# Nanobody substitutions against a HIT domain-containing protein

The target is a HIT domain-containing protein, possibly one domain of it, and the binder is a nanobody (VHH). All structures and outcomes here are computational predictions, assessed at the interface, and none is measured.

Target sequence: MLANDLCVAFFDRSPVNPGHLLIIPKAHRRDWFAMTDVERQAMAALLEEGKALLAARFQPDGYNIGLNCGAAAGQTVFHCHCHLIPRYVGDMSDPRGGVRGVIPSRQRTAISQQAKAL

Starting design: QVQLQESGGGLVQPGGSLRLSCAASGSVSGIYLAGWYRQAPGKQREPVAISLGDGSTAYAEPVKGRFTISRDNAQNKVYLQMNSLKPEDTAVYYCWLLDSSAPDPSWGQGTQVTVSS

Predicted structure:
């Protein structure tokens, strides 16, 4: 568990991958857009500390960072959660597109596919 | 639907202690996040303590080392042990929680804590 003045980080109890970290404000904020500027800065600082922790303990090959803001974007808990998700080579067959996969059929673009073919 | 009822507030002398209790009832599936806020007269509501989904805790700087949040998941209760109380701790204290089955937090109505000689 990591903390600074305005934010706290802890491990997700239902992780996407080993080391899935959650970062939340100590004050109740519904989502990222309800946070103050200094809270967002504190969250960014804790993301850096979280990455260092994950690098030491889990040795990930990459990371996804994301927030779900509003039920339409899949938010199910209305207290702001920033996800730091470690990624490992082989954890899925084709990870290209990353966070674009929030709508799975849209994860890859025609531009990305065309660039690959060249 | 979850309902919260706070208790344990009151008048106490500086240096004294109080234990606040928050009982959750209704459709409680399991406490995910729980916390305490306070609001002093003429001030904005501010966070005091939070109990996290992994069982760890975090505190606002003015109360670190003096206040302890705890919970009893079997009885659906949340507590705030307040030690070494100071006049600046005078406020209405609110508990809140996020039940694992509900998207929005539930809030208590608050309990007054007054620290004065």

Numbering is sequential along each chain and follows no antibody scheme. All substitutions are in the binder.

In CDR1, Y32 lies against target F10, V77 and H81 and hydrogen-bonds to that histidine, while binder L33 meets target I24 and H79. CDR2 covers target M1, V8 and F10. CDR3 runs along target V77, F78 and H79 and forms a salt bridge with target R30. The framework also takes part, with Y37, P47 and W107 resting on the target's K26–H28 loop. This is the first working design.

## Round 1: Y32F and G53S

With Y32F and G53S, predicted binding is far weaker. Phenylalanine keeps the ring but lacks the hydroxyl for hydrogen bonding to target H81, and serine adds a side chain where glycine grazes target F10 and R13. The variant cannot be placed reliably, and either change could be responsible.

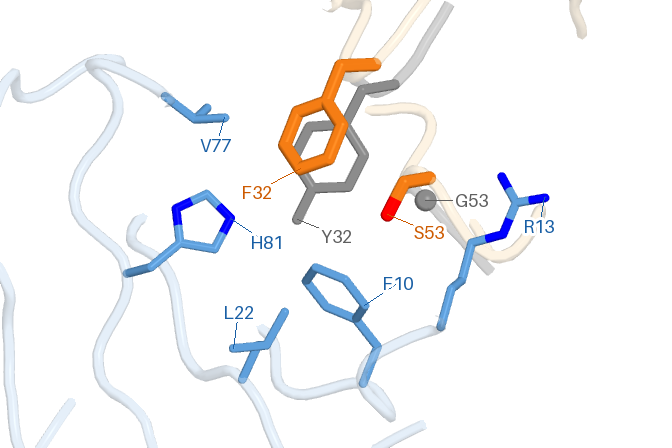
Y32F and G53S near target F10, R13 and H81, with old side chains gray, new ones orange and target residues blue. Here and below, any dashes link polar atoms that lie close in one sampled model; a bond that most other predictions lack is treated as absent in the text.

## Round 2: L33I and Y59Q

L33I and Y59Q leave predicted binding about the same, and neither is kept. L33 rests against target I24 and H79, whereas isoleucine only brushes target I24 and H81. Position 59 retains its hydrogen bond to target K26, plausibly because that bond uses the binder's backbone.

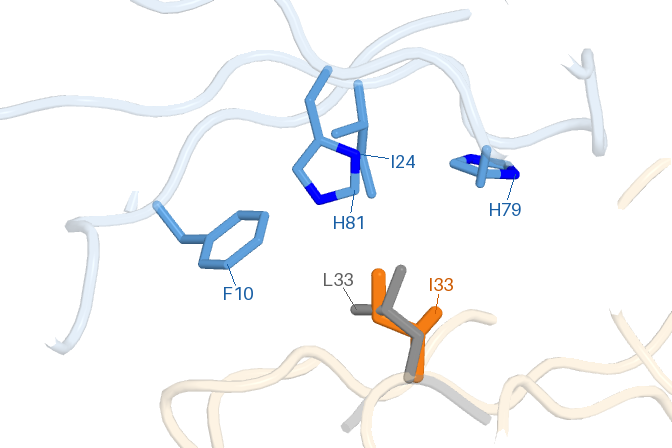
L33I beside target I24, H79 and H81.

## Round 3: Y32F and Y59N

Y32F with Y59N makes a far poorer predicted binder, with no dependable placement. Asparagine still has the backbone that bonds to target K26. Suspicion therefore falls on Y32F, shared with round 1, and the loss of its hydrogen bond to target H81.

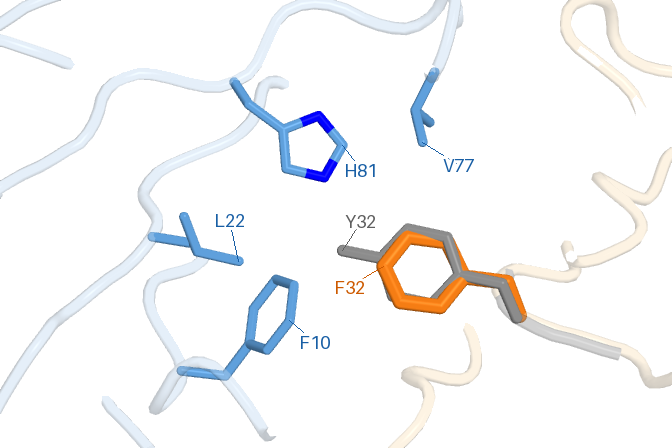
Y32F among target F10, L22, V77 and H81.

## Round 4: L52I, Y59L and P103A

Together, L52I, Y59L and P103A are predicted to strengthen binding, and all three enter the working design. Their main contacts persist: I52 covers target V8 and F10, L59 keeps the backbone bond to target K26, and A103 lies against target F78, still bonded backbone to backbone.

The differences appear elsewhere. Binder A58 gains target K26, and binder W96 gains target H28 and H79. Binder Y32 and D54 lose target F10, and binder P47 loses target K26. The interface seems to settle differently, though no single substitution can be credited.

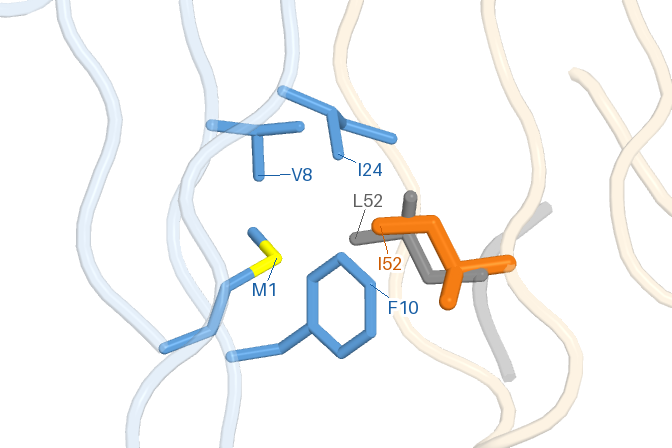
L52I beside target V8, F10 and I24.

## Round 5: A103D and P105D

A103D and P105D make the modelled interaction much weaker. In the working design, A103 meets target F78 and P105 meets target H28. The variant has no reliable bound structure, but pressing carboxylates against these rings may cost too much in lost hydration.

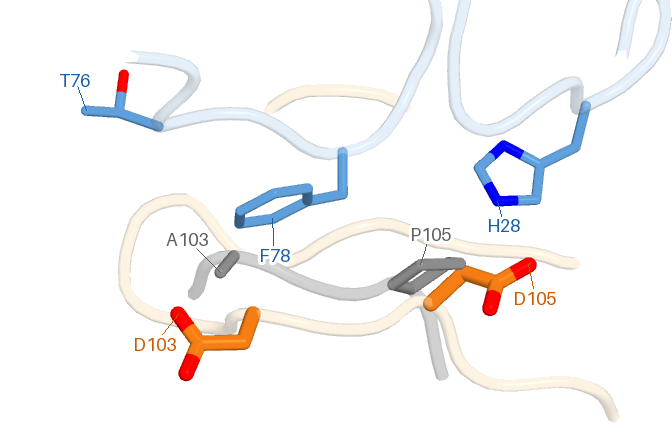
A103D and P105D near target H28, T76 and F78.

## Round 6: Y32L and I50E

After Y32L and I50E, predicted binding is far weaker. Leucine cannot reproduce tyrosine's hydrogen bond to target H81. Binder I50 leans on target K26, so glutamate could in principle pair with that lysine, but no trustworthy complex emerges to support this.

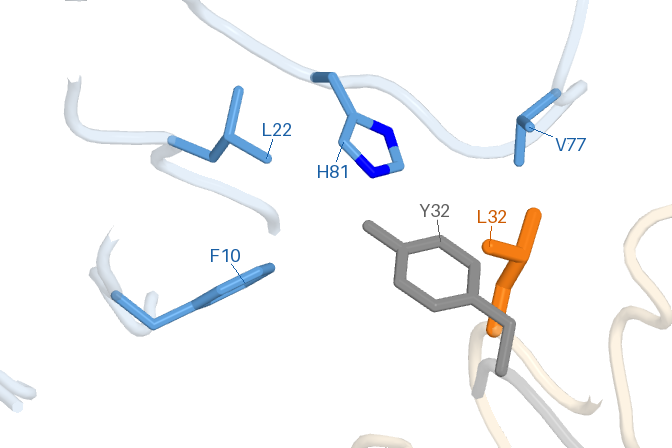
Y32L, laid onto the earlier design's pose, near target F10, V77 and H81.

## Round 7: L98R and D104E

L98R and D104E are predicted to weaken binding greatly, leaving the placement uncertain. Arginine puts a long, charged group where leucine touches hydrophobic target V77. Glutamate preserves the charge that pairs with target R30, so L98R seems the likelier cause.

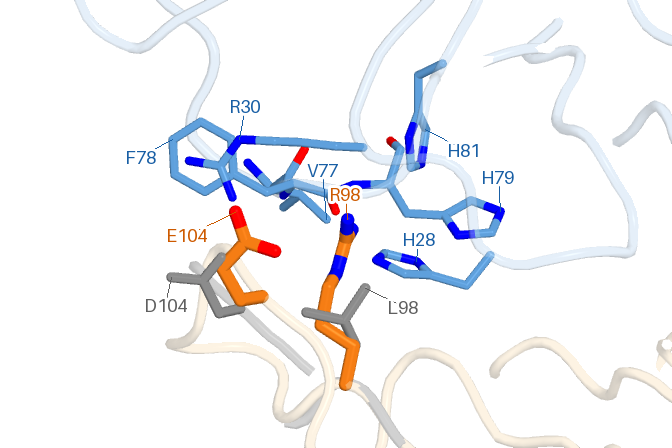
L98R and D104E, overlaid on the earlier design's pose, near target R30, V77 and H79.

## Round 8: Y32V and D104G

The variant carrying Y32V and D104G is a much poorer predicted binder. It gives up the groups that hydrogen-bond to target H81 and form the salt bridge with target R30. Either loss might explain why no convincing complex forms.

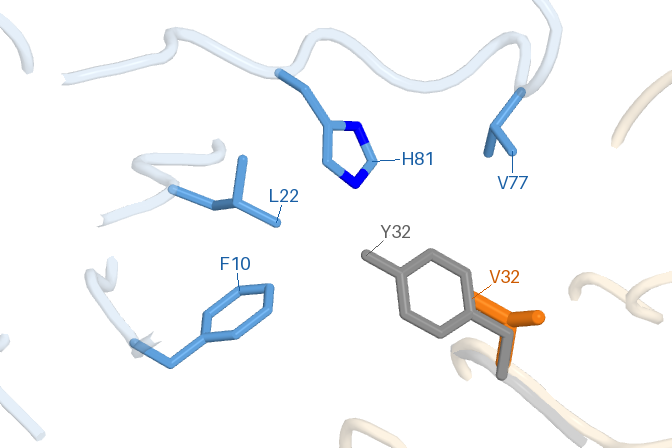
Y32V, set on the earlier design's pose, with target F10, V77 and H81.

## Round 9: Y32F, A103Q and P105A

With Y32F, A103Q and P105A, the modelled interaction gets far weaker. Besides losing the hydroxyl near target H81, the binder gains a polar side chain by target F78 and loses the proline ring against target H28. The new contacts are unresolved, and these effects cannot be separated.

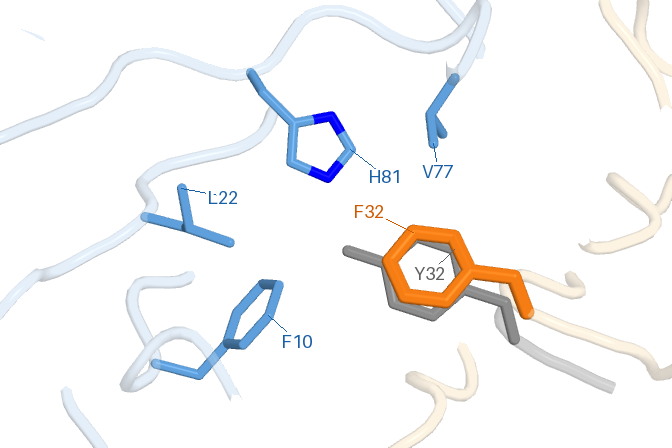
Y32F beside target F10, V77 and H81.

## Round 10: Y32F, A103M and D104Y

Y32F, A103M and D104Y sharply weaken predicted binding. The side-chain bonds to target H81 and R30 both lose their binder partners, and larger residues must fit near target F78. Lost polar pairing and crowding are both plausible, with no reliable structure to decide between them.

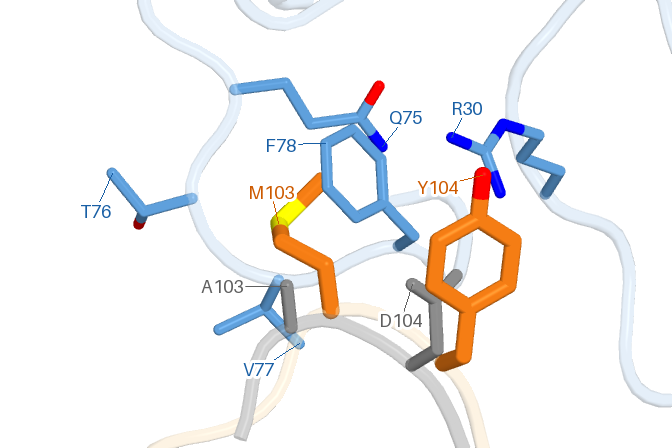
A103M and D104Y, laid onto the earlier design's pose, near target R30, T76 and F78.

## Round 11: G53W and S56P

G53W and S56P give a better predicted binder, which becomes the working design. G53 has no steady contact, whereas tryptophan lies against target R13, and its broad aromatic face suits an arginine. Proline only skims target M1 and F10, where serine rests on that methionine. Binder Y32 also regains target F10. The added tryptophan surface is a likely contributor, though it is not tested alone.

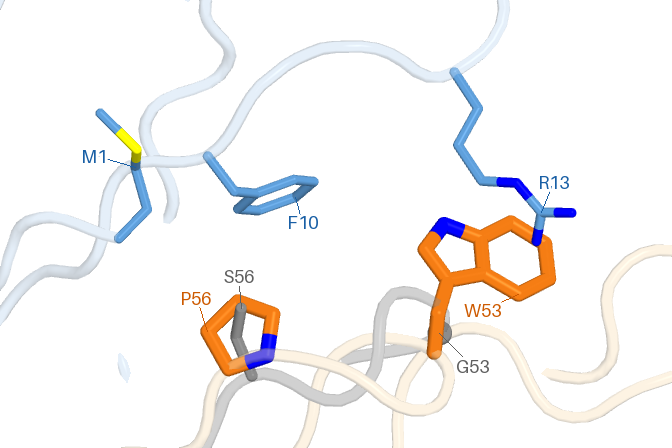
G53W and S56P beside target M1, F10 and R13.

## Round 12: L33H and A103F

Predicted binding is far weaker with L33H and A103F. Histidine brings a polar ring to the place where leucine meets target I24 and H79, and phenylalanine adds bulk beside the backbone bond to target F78. Either could disturb the fit, and the variant's position is unresolved.

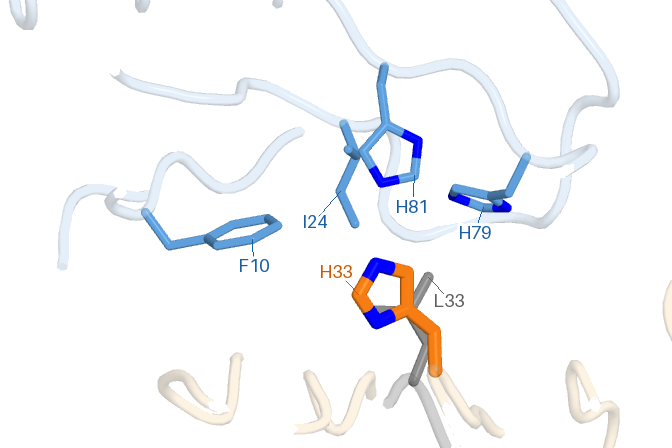
L33H among target F10, I24, H79 and H81.

## Round 13: Y32R, I50D and P105N

Y32R, I50D and P105N make a far poorer predicted binder. Charged or polar groups replace the tyrosine against target F10, V77 and H81, the isoleucine against target K26 and the proline against target H28. No dependable complex results, perhaps because so much nonpolar contact is lost.

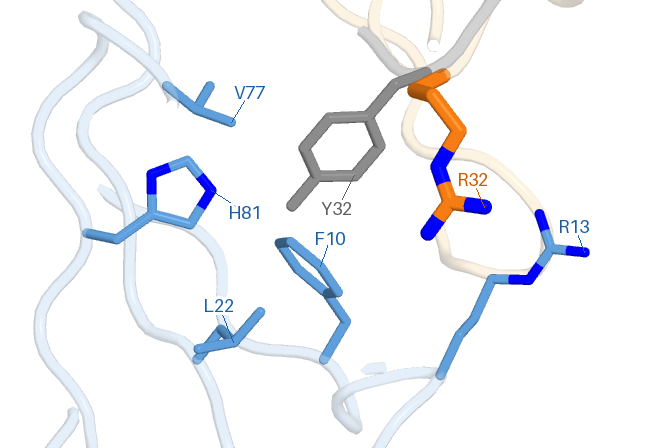
Y32R, overlaid on the earlier design's pose, near target F10, R13 and H81.

## Round 14: Y32L, P56V and D104E

Y32L, P56V and D104E are predicted to weaken binding greatly. Here the new contacts can be read. V56 sits against target M1 and F10, E104 keeps the salt bridge to target R30, and binder K64 is no longer near the like charge of target K26. L32, however, only grazes target V77 and loses target F10 and H81, hydrogen bond included. The missing tyrosine is the most plausible cause.

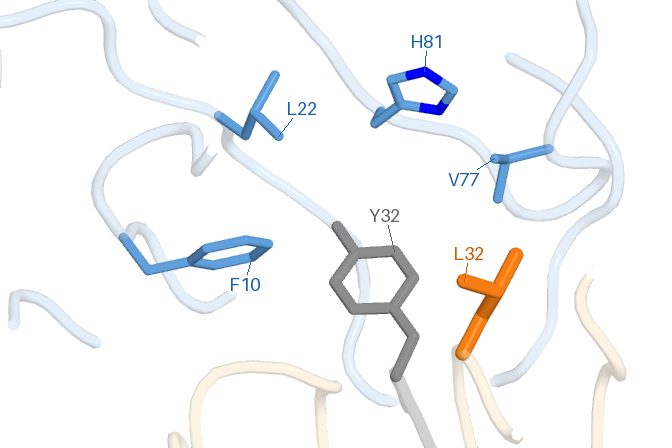
Y32L among target F10, L22, V77 and H81.

## Round 15: Y32K, W53Q and P105R

Under Y32K, W53Q and P105R, the modelled interaction gets much weaker, with no credible placement. Rings that meet target H81, R13 and H28, respectively, become flexible polar chains. The added positive charge may also suit a surface bearing target R13 and R30 poorly.

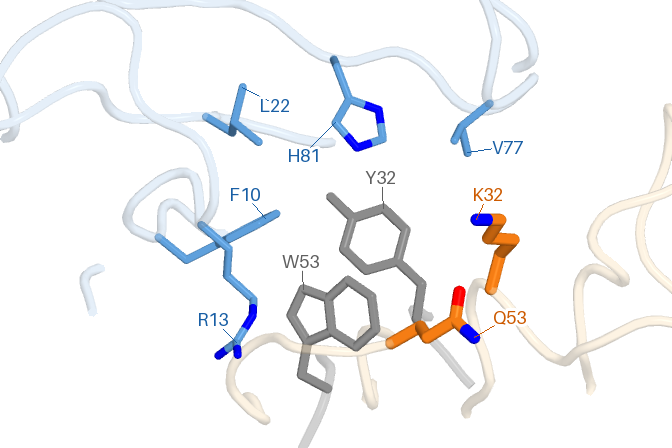
Y32K and W53Q near target F10, R13 and H81.

## Round 16: Y32N, W53T and A58M

Y32N, W53T and A58M leave predicted binding far weaker. The shorter side chains probably cannot replace the aromatic contacts with target H81 and R13, while methionine needs more room than alanine beside target K26. The variant's structure is too uncertain to confirm either idea.

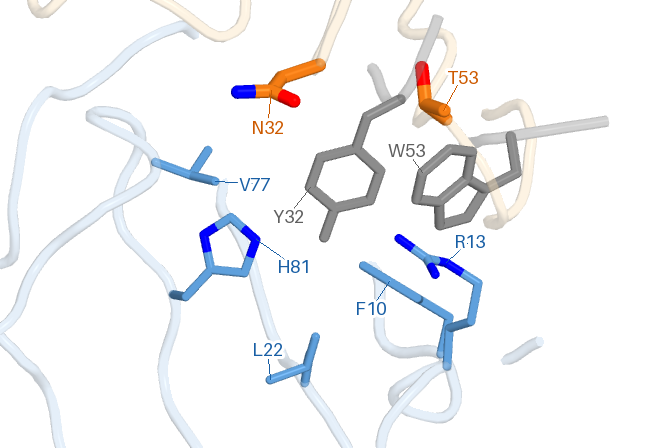
Y32N and W53T beside target F10, R13, V77 and H81.

## Round 17: I52M and D104N

With I52M and D104N, predicted binding is weaker. Methionine keeps target V8 and F10 but loses target I24. Neutral asparagine touches target F78 and gives up the salt bridge to target R30. Binder Y32 gains target R13 and binder W53 gains target F10, apparently too little to compensate.

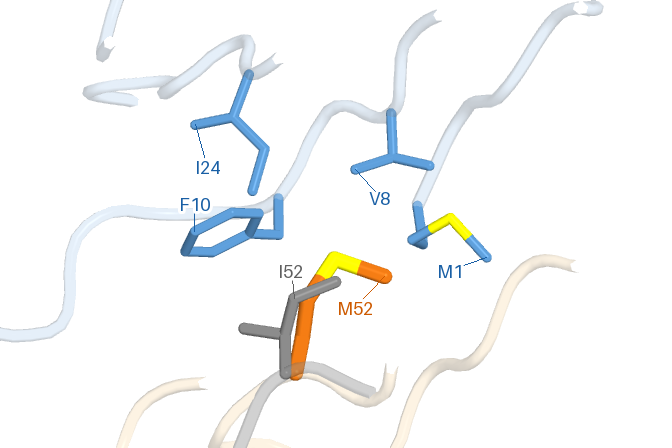
I52M beside target V8, F10 and I24.

## Round 18: P56S and D104E

P56S and D104E strengthen the modelled interaction, and both join the working design. Position 56 returns to serine, now only brushing target M1. Glutamate, one methylene longer than aspartate, holds the salt bridge to target R30 and also reaches target F78. Binder W53 gains target F10, and binder S100 hydrogen-bonds to target R13.

The two substitutions are not separated, but the result suggests that D104E's companions account for the losses in rounds 7 and 14.

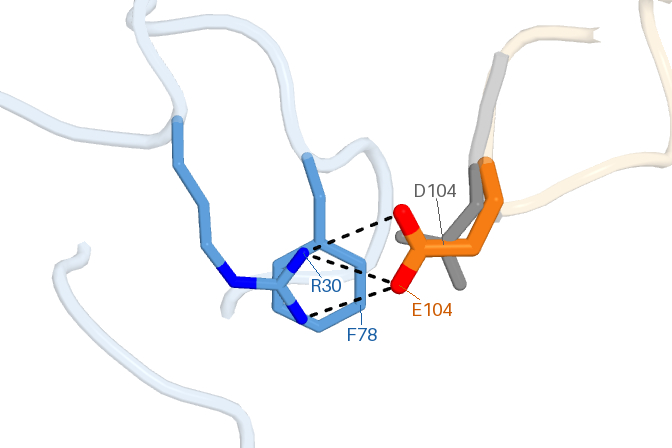
D104E with target R30 and F78.

## Round 19: A102T and A103F

A102T with A103F gives a far poorer predicted binder, so the working design stands. Position 102 remains marginal, skimming target T76 and now F78. Binder F103 keeps the backbone bond to target F78, but its packing moves to target T76 and V77.

Farther away, binder Y32 trades target F10 for V77, and binder Y37 loses both target A27 and its hydrogen bond to the backbone of target H28. Binder I50 and W96 gain target K26 and H28, respectively. The larger CDR3 side chains may be shifting the whole nanobody.

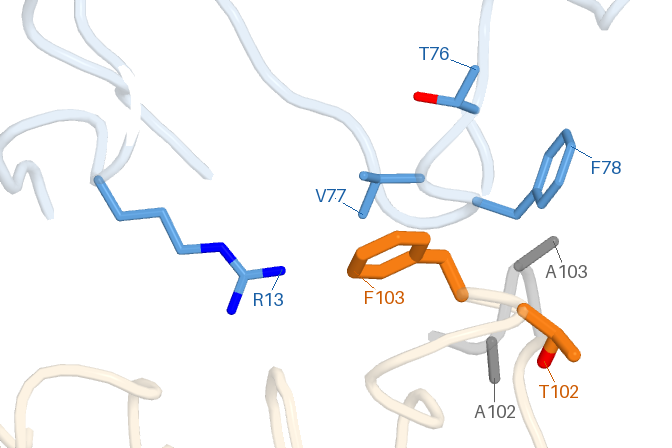
A102T and A103F near target T76, V77 and F78.

## The final design

The best design comes from round 18, and its predicted binding is far stronger than that of the starting design. It carries L52I, G53W, Y59L, P103A and D104E, and its interface is modelled with confidence.

Final sequence: QVQLQESGGGLVQPGGSLRLSCAASGSVSGIYLAGWYRQAPGKQREPVAISIWDGSTALAEPVKGRFTISRDNAQNKVYLQMNSLKPEDTAVYYCWLLDSSAAEPSWGQGTQVTVSS

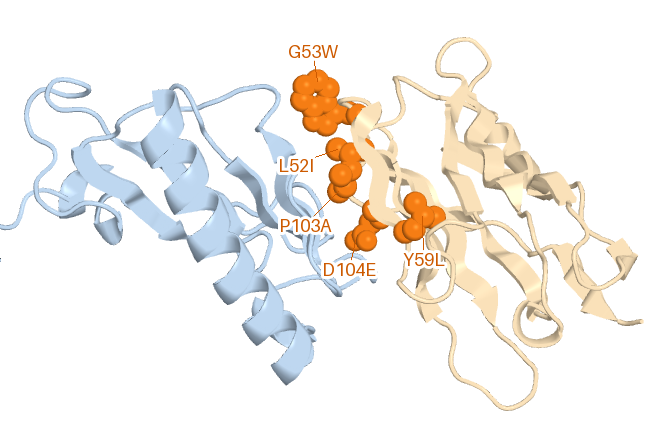
The whole final complex, with the target pale blue, the binder pale orange and side chains that differ from the start as orange spheres.

## What this target wants from a binder

The predictions favor tyrosine at binder position 32, with its ring against target F10 and a hydrogen bond to target H81. Every variant that replaces it, even with phenylalanine, is a far poorer predicted binder, although each also carries other substitutions. Nearby, aliphatic residues suit binder positions 33 and 98, facing target I24 and V77. Variants with histidine at 33 or arginine at 98 fare badly.

In CDR2, the favored combination has isoleucine at 52 over target V8 and F10, and tryptophan at 53 against target F10 and R13. Binder position 59 bonds through its backbone and accommodates tyrosine, glutamine or leucine.

In CDR3, the predictions favor a small residue at 103, bonded backbone to backbone with target F78, and proline at 105 against target H28. Binder position 104 does best with an acid to pair with target R30, and the best design uses glutamate.

The changes to avoid are replacing Y32, removing the charge at 104, adding bulk at 103, and putting charges at binder positions 50, 98, 103 or 105. These preferences are inferred from substitutions made in combination, so each is less certain than the overall pattern.